# Side-chain swaps in an antibody Fv against a Chitinophaga KTSC domain-containing protein

The target is a KTSC domain-containing protein from Chitinophaga, whose residues carry no prefix: MPSSVIRTYHYDALHAVLRIVFVSGAVYDYEAVPESLYEEMKKTKSKGIFFNQYIKDRFKFSRRHDPHDHA

The starting Fv, with heavy (H:) and light (L:) chains each numbered sequentially, is: VH: EVQLQQSGAELARPGASVKLSCKASGYTFTSYVMQWVKQRPGQGLEWIGAINPSTGKTRYIQNFKGKATLTADKSSSTAYMQLSSLASEDSAVYYCARFNSSPGVYGLDYWGQGTSVTVSS VL: DIVMTQSPASLSMAIGEKVTIRCITSTDVYEFVNWYQQKPGEPPKLLISENGSRAPGVPSRFSSSGYGTDFVFTIENMLSEDVADYYCLQVFEYPLTFGGGTKLEIK

The predicted pose of the binder on its target:
Amino acid sequence: MPSSVIRTYHYDALHAVLRIVFVSGAVYDYEAVPESLYEEMKKTKSKGIFFNQYIKDRFKFSRRHDPHDHA
Amino acid sequence: EVQLQQSGAELARPGASVKLSCKASGYTFTSYVMQWVKQRPGQGLEWIGAINPSTGKTRYIQNFKGKATLTADKSSSTAYMQLSSLASEDSAVYYCARFNSSPGVYGLDYWGQGTSVTVSS
Amino acid sequence: DIVMTQSPASLSMAIGEKVTIRCITSTDVYEFVNWYQQKPGEPPKLLISENGSRAPGVPSRFSSSGYGTDFVFTIENMLSEDVADYYCLQVFEYPLTFGGGTKLEIK
Repeated sequence: MPSSVIRTYHYDALHAVLRIVFVSGAVYDYEAVPESLYEEMKKTKSKGIFFNQYIKDRFKFSRRHDPHDHA
Repeated sequence: EVQLQQSGAELARPGASVKLSCKASGYTFTSYVMQWVKQRPGQGLEWIGAINPSTGKTRYIQNFKGKATLTADKSSSTAYMQLSSLASEDSAVYYCARFNSSPGVYGLDYWGQGTSVTVSS
Repeated sequence: DIVMTQSPASLSMAIGEKVTIRCITSTDVYEFVNWYQQKPGEPPKLLISENGSRAPGVPSRFSSSGYGTDFVFTIENMLSEDVADYYCLQVFEYPLTFGGGTKLEIK
């Protein structure tokens, strides 16, 4: 059930950054993600499955927000 | 030291075009997305758009699509904004500012001094 | 586009008083709000970046708190040098959007 953990996502074409917001409240920025890959993600029925197959462990990332940091 | 040096004041007639410049120094020009901001006299700040100098990619807020055109010249470390079809509402000060995407900053950390554009009837 | 509703539009405060300025966002921007100060004839200056981080050289009397959609900027013990216009900016997504600004004056 990895696909059910994504709350929302955003793509910044200027920086080629895919921002993933998880249901937990965690925010991650995935770097150097091609716009074409983002466009494919938009088309898929299960965003979490797509993320696990094509984004996770494939791109450098930074954690922008950990919900525990604000609690 | 990081500096953004903007071109001098512009006086233009309605319907004309002007091209404003923003010359960067003290940092790697192509590593930061350049932002452009408008401020009419006595009014607030209005975001216009941004350009990645490395890729040439741009983003505009809807109100400025067709009005503003952003370009960048890597060899001179200079960003440009052309304003077309000038009208009285385009009379303003225009700023360039660089976006620092480092965690803990993530904002417009350096600004140019601004360029005044006056559109006279 | 994300709408930033900043209040109040103007504020008169005496030296030593606490200044409070608020920004409400139309959607969740998490921690991604900046605060800028602009003195007459000058470009804006970054005071507080994301997650309430003060820019270098900014006095500790300036602070910001908030997460999500409700953000508060505070000046403890106002000084005459704090007379300026203040703006919030969301930096969560393009297009970037400013709040309407707050003109801060001495009473």

All structures here are computed, and each ranking reflects a model's prediction of binding rather than a measurement.

1. The variant with H:S101→N and L:F32→I ranks better than the starting design and becomes the parent. In CDR-H3, a faint contact with R64 gives way to a hydrogen bond from the H:N101 backbone. In CDR-L1, the smaller L:I32 leaves R19 but stays against R64, while L:Y30 gains a backbone hydrogen bond to H65 and L:N51 bonds to the R64 backbone. Removing the ring may let these neighbours settle closer, although this variant alone cannot separate the swaps.

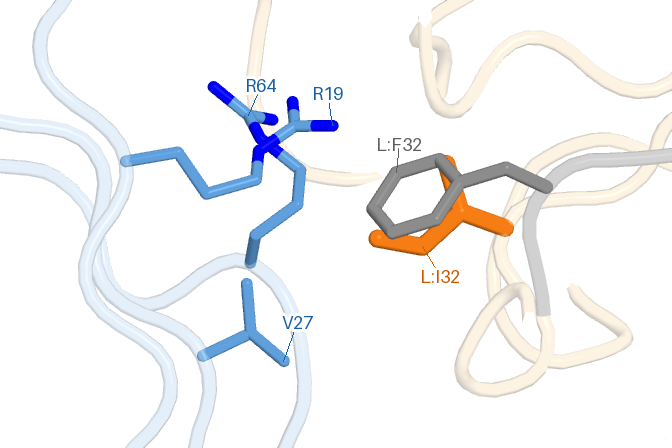
L:F32→I is shown with the old side chain in gray, the new one in orange and target residues R19, V27 and R64 in blue. These views use one predicted model apiece and draw its polar contacts as dashes; a bond that most other predictions lack is treated as absent in the text.

2. Combining H:P103→S with L:E93→D gives a variant that ranks better, and both swaps carry forward. In CDR-H3, serine only grazes S62 and R64, as proline does. In CDR-L3, the loosely placed glutamate becomes an aspartate that lies against H10 and hydrogen-bonds to it. L:F92 also gains V21, while L:Y94 loses H15. The shorter acid plausibly holds its carboxylate at a better distance from the H10 ring, but removing the proline could contribute too.

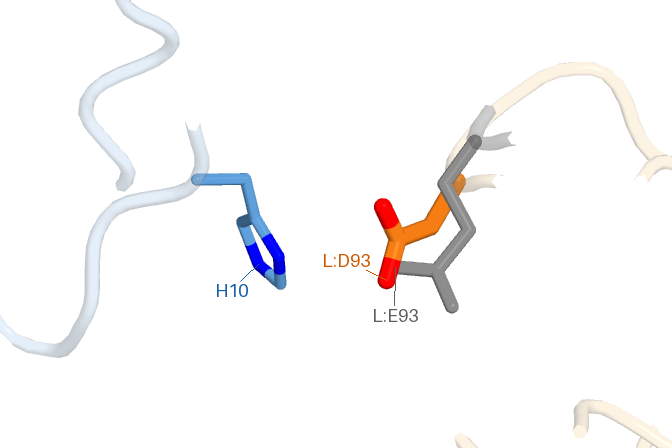
L:E93→D is shown beside target residue H10.

3. With H:T58→N and H:Y106→F, the design ranks far worse, so the parent stands. Either residue at H:58, in CDR-H2, merely brushes L14. In CDR-H3, phenylalanine still rests against R64 but lacks the hydroxyl with which tyrosine bonds to R19. Hydrogen bonds from L:Y30 and L:N51 to H65 also disappear. The missing hydroxyl is the likelier cause, though the swaps are not tested separately.

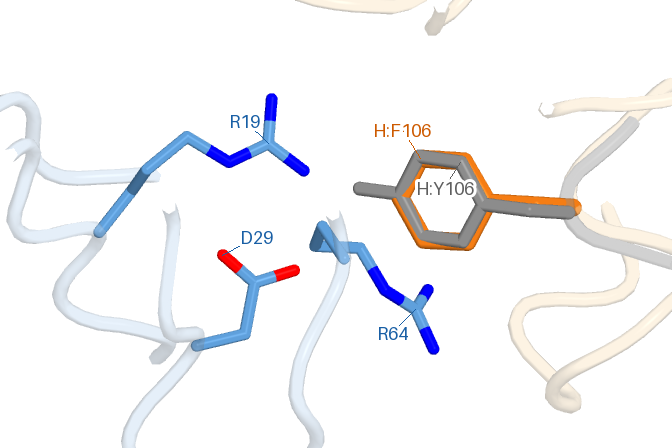
H:Y106→F is shown with target residues R19, D29 and R64.

4. The single swap H:N101→T ranks better and is kept. In the parent's model, this CDR-H3 asparagine makes only glancing contact with H15 and R64. Threonine sits against H15 and bonds through its backbone to R64, and L:Y94 gains a hydrogen bond to D12. Its branched, methyl-bearing side chain probably offers the histidine ring a better surface than the polar amide does.

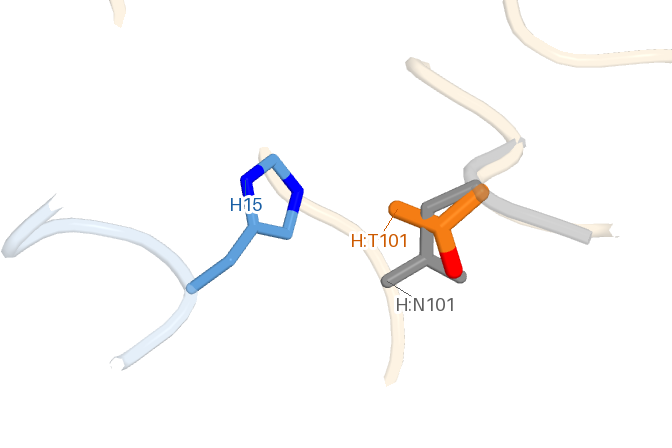
H:N101→T is shown next to target residue H15.

5. H:V33→A ranks worse than the parent and is dropped. This CDR-H1 valine touches both L14 and H15 in a target loop, whereas alanine reaches only H15. H:N52 picks up contact with L14, but L:Y94 loses its bond to D12. The valine methyl groups appear to give the leucine a nonpolar partner that the neighbouring asparagine cannot replace.

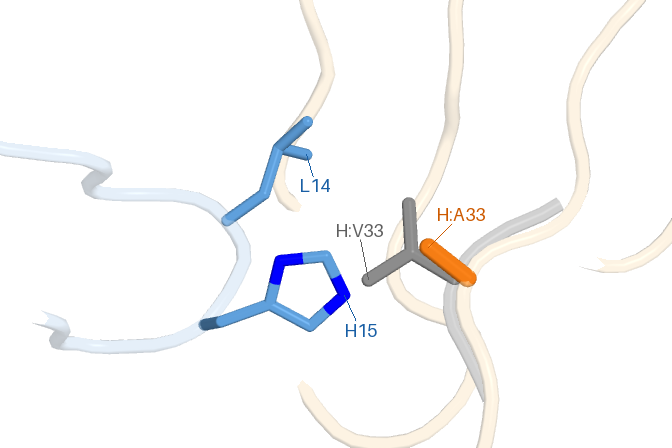
H:V33→A is shown with target residues L14 and H15.

6. A variant carrying H:Y106→P and L:V91→T ranks far worse, and neither swap is retained. Proline at H:106 loses the hydrogen bond to R19 and nearly all contact with R64, and it may also constrain CDR-H3. In CDR-L3, the bond from L:91 to R19 survives, as expected for one made by the backbone. The contacts therefore point to the lost tyrosine, without excluding a cost from the threonine.

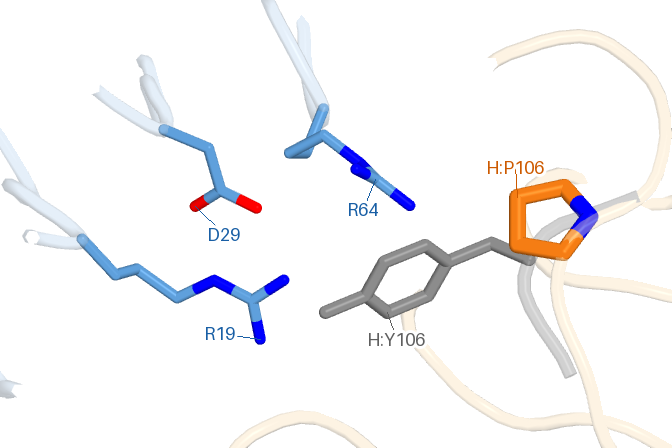
H:Y106→P is shown among target residues R19, D29 and R64.

7. After H:M34→I, the design ranks about the same, and the parent keeps its methionine. Although this CDR-H1 position adjoins H:V33, neither side chain makes a lasting contact with the target. Exchanging one hydrophobic residue for another seems to be tolerated here.

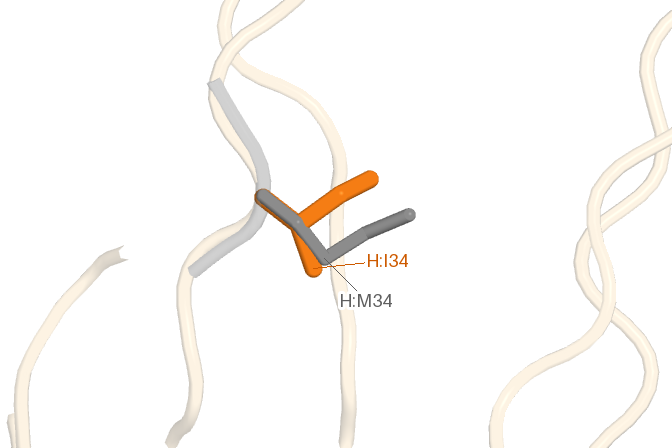
H:M34→I is shown with no target residue near enough to draw.

8. H:S103→L ranks about level with the parent and is not adopted. Serine at this CDR-H3 position only skims R64, while leucine lies against S62, and H:Y106 adds contact with R19. The added contact brings no clear predicted benefit, perhaps because the small, polar S62 offers leucine little hydrophobic surface to bury.

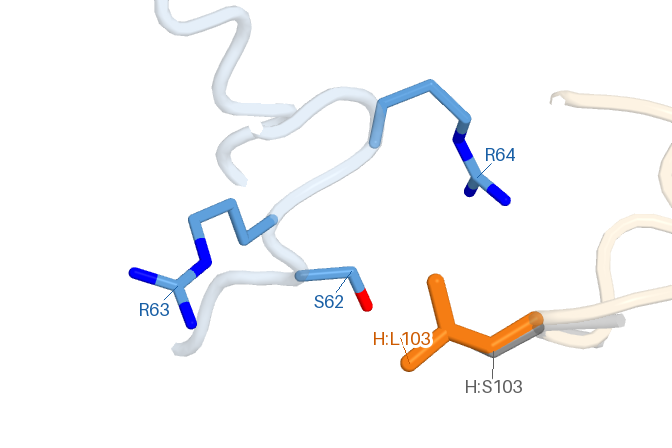
H:S103→L is shown alongside target residues S62, R63 and R64.

9. Together, H:M34→I and H:T101→N rank worse, leaving the parent unchanged. H:34 again has no stable target contact. Asparagine at H:101 keeps the backbone bond to R64 but gives up the contact with H15, and the bond from L:Y94 to D12 is lost. Because H:M34→I alone is about neutral, the cost probably comes from H:101. This agrees with variant 4 and suggests that the backbone bond alone does not account for threonine's advantage.

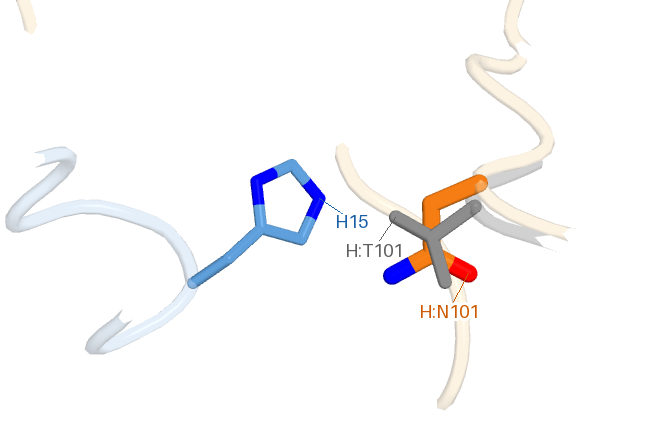
H:T101→N is shown beside target residue H15.

10. The L:N51→Q variant ranks worse and is set aside. In CDR-L2, asparagine hydrogen-bonds to H65 and the R64 backbone. Glutamine, one methylene longer, bonds to the backbones of R63 and R64 and leans on R64, but loses the bond to H65. L:E31 and L:Y67 gain interactions with H65, while L:Y30 loses its backbone bond there and L:I32 parts from V27. The longer amide seems to make its new contacts at the expense of the neighbouring CDR-L1 fit.

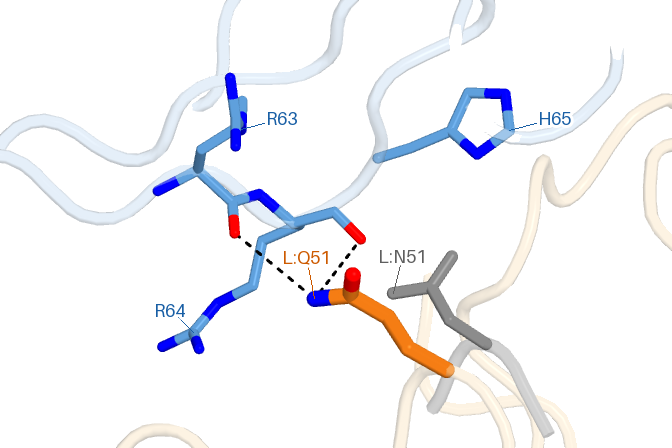
L:N51→Q is shown with target residues R63, R64 and H65.

11. With L:I32→F, which restores the starting residue, the design ranks far worse, so isoleucine stays. Phenylalanine retains V27 and R64 and adds R19, and L:Y67 gains H65. However, L:Y30 loses its hydrogen bond to R7 as well as its backbone bond and close contact with H65. The bulky ring likely displaces this neighbour. As a lone swap, it supports a real contribution from L:F32→I in variant 1.

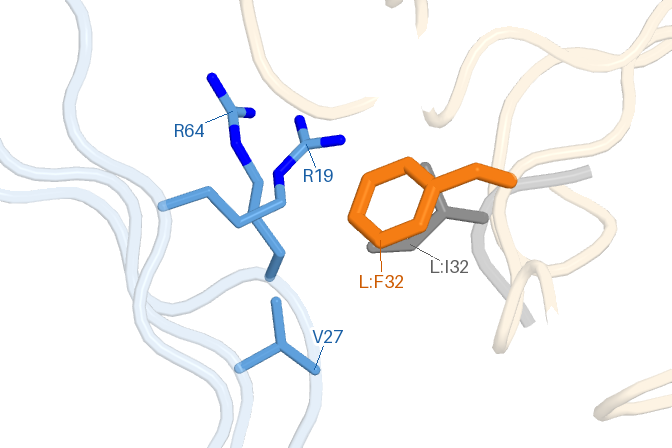
L:I32→F is shown against target residues R19, V27 and R64.

12. The adjacent CDR-L1 swaps L:Y30→T and L:E31→R rank far worse and are discarded. Threonine still meets V21 and V27 but loses the tyrosine's hold on R7 and H65. Arginine keeps H65, leaves H70 and bonds to the R64 backbone. H:S103 and L:Y67 form new hydrogen bonds, while L:N51 loses its bonds to R64 and H65, and L:I32 loses V27. Both the shorter reach at L:30 and a positive charge near R64 could be responsible.

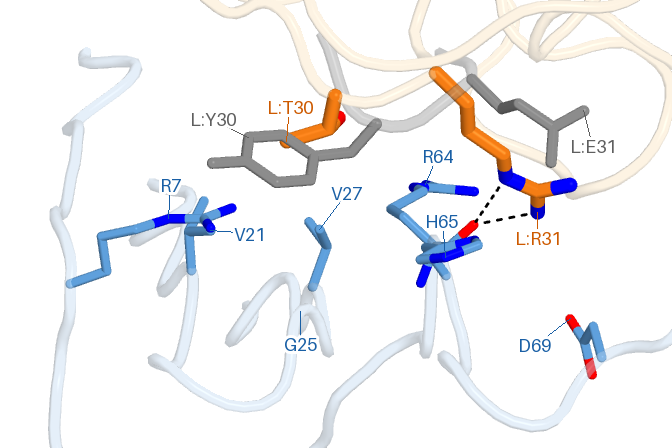
L:Y30→T and L:E31→R are shown with target residues including R7, V21, V27, R64 and H65.

13. L:I32→L ranks far worse than the parent, which is retained. Leucine stays against R64 but misses V27. Around it, the salt bridge from L:E50 to R64 breaks, as do the bonds from L:N51 to the R64 backbone and from the L:Y30 backbone to H65, although L:E31 gains a bond to H65. Since the side chains are isomers, shape is the likely explanation: isoleucine's hydrophobic bulk, branching nearer the backbone, may let the surrounding polar groups line up.

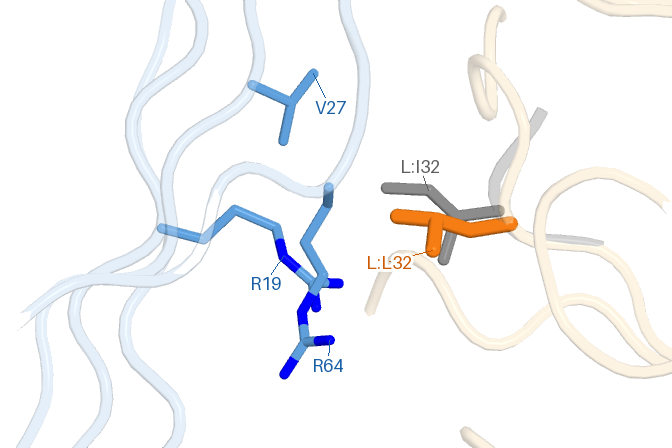
L:I32→L is shown with target residues R19, V27 and R64.

14. Pairing H:F99→R with L:D93→E yields a variant that ranks far worse and is not carried forward. Either residue at H:99, in CDR-H3, scarcely reaches H15. Glutamate at L:93 loses the hydrogen bond and close fit to H10. L:Y94 regains H15, but the bonds from H:T101 to R64, H:Y106 to R19 and L:Y30 to R7 vanish. The loss at H10 mirrors variant 2, yet an added arginine facing this arginine-rich site may also unsettle the interface.

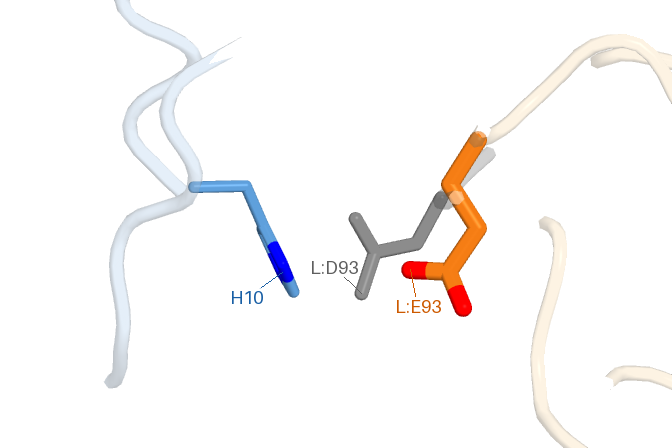
L:D93→E is shown next to target residue H10.

15. On its own, L:Y30→S ranks worse, and the tyrosine is kept. Tyrosine spans V21, V27 and H65 and hydrogen-bonds to R7 and, through its backbone, to H65. Serine only brushes V27 and H65. L:I32 also loses V27, and H:T101 and L:N51 lose bonds to R64. A new salt bridge from L:D28 to R7, with added H65 contacts from L:E31 and L:Y67, may soften the loss, but a small polar residue apparently cannot replace a ring lying across the valines.

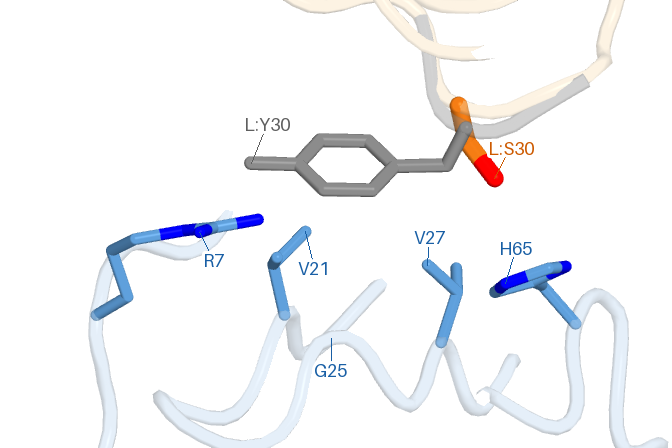
L:Y30→S is shown among target residues R7, V21, G25, V27 and H65.

16. The variant with H:K57→R and L:I32→T ranks far worse, and the parent remains. In the parent, H:K57 in CDR-H2 forms a salt bridge with E35, and L:I32 sits against V27 and R64. The variant cannot be placed reliably on the target, so its contacts cannot explain the result. Arginine preserves the charge, whereas threonine makes an already sensitive position smaller and more polar. That makes L:I32→T the stronger suspect, though only by inference.

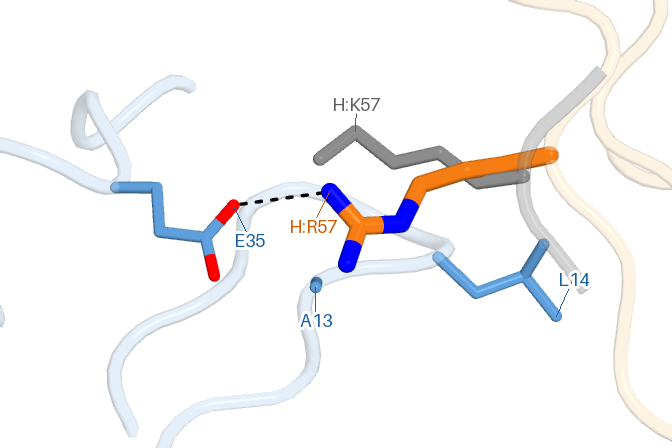
H:K57→R is shown with target residues A13, L14 and E35.

The best design overall is variant 4, which ranks far better than the start and has a confidently predicted interface. It carries H:S101→T (by way of asparagine), H:P103→S, L:F32→I and L:E93→D.

Its sequence is: VH: EVQLQQSGAELARPGASVKLSCKASGYTFTSYVMQWVKQRPGQGLEWIGAINPSTGKTRYIQNFKGKATLTADKSSSTAYMQLSSLASEDSAVYYCARFNTSSGVYGLDYWGQGTSVTVSS VL: DIVMTQSPASLSMAIGEKVTIRCITSTDVYEIVNWYQQKPGEPPKLLISENGSRAPGVPSRFSSSGYGTDFVFTIENMLSEDVADYYCLQVFDYPLTFGGGTKLEIK

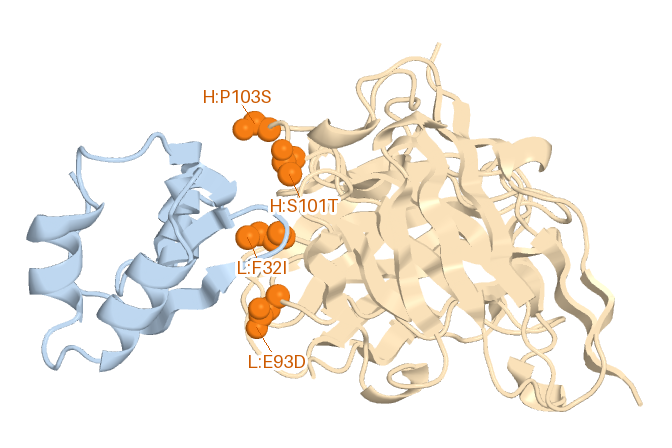
The whole final complex is shown with the target in pale blue, the binder in pale orange and the side chains that differ from the start as orange spheres.

The predictions favor a binder that surrounds R19, R64 and H65 on the target's strands with aromatic rings and well-placed polar groups. They favor tyrosine at L:30, covering V21 and V27 while reaching R7 and H65, with isoleucine at L:32 and the short amide of asparagine at L:51. Tyrosine at H:106, linking R19 and R64, and aspartate at L:93, facing H10, also appear preferred, although that evidence comes from paired swaps. At the target loop bearing L14 and H15, compact branched side chains rank best: valine at H:33 and threonine at H:101.

The modelled interface also includes salt bridges from L:E50 to R64 and H:K57 to E35, with L:F92 against H10, R19 and V21, and L:Y94 against D12 and L14. No variant isolates their contributions. H:34 and H:103 each accept a hydrophobic swap without clear gain.

The predictions disfavor shrinking L:Y30 or H:V33, lengthening L:N51, and above all placing phenylalanine or leucine at L:32. Less certainly, they argue against removing the H:Y106 hydroxyl or introducing arginine at L:31 or H:99. Against this target, a side chain that preserves its neighbours' hydrogen bonds tends to rank better than one that adds contacts while displacing them.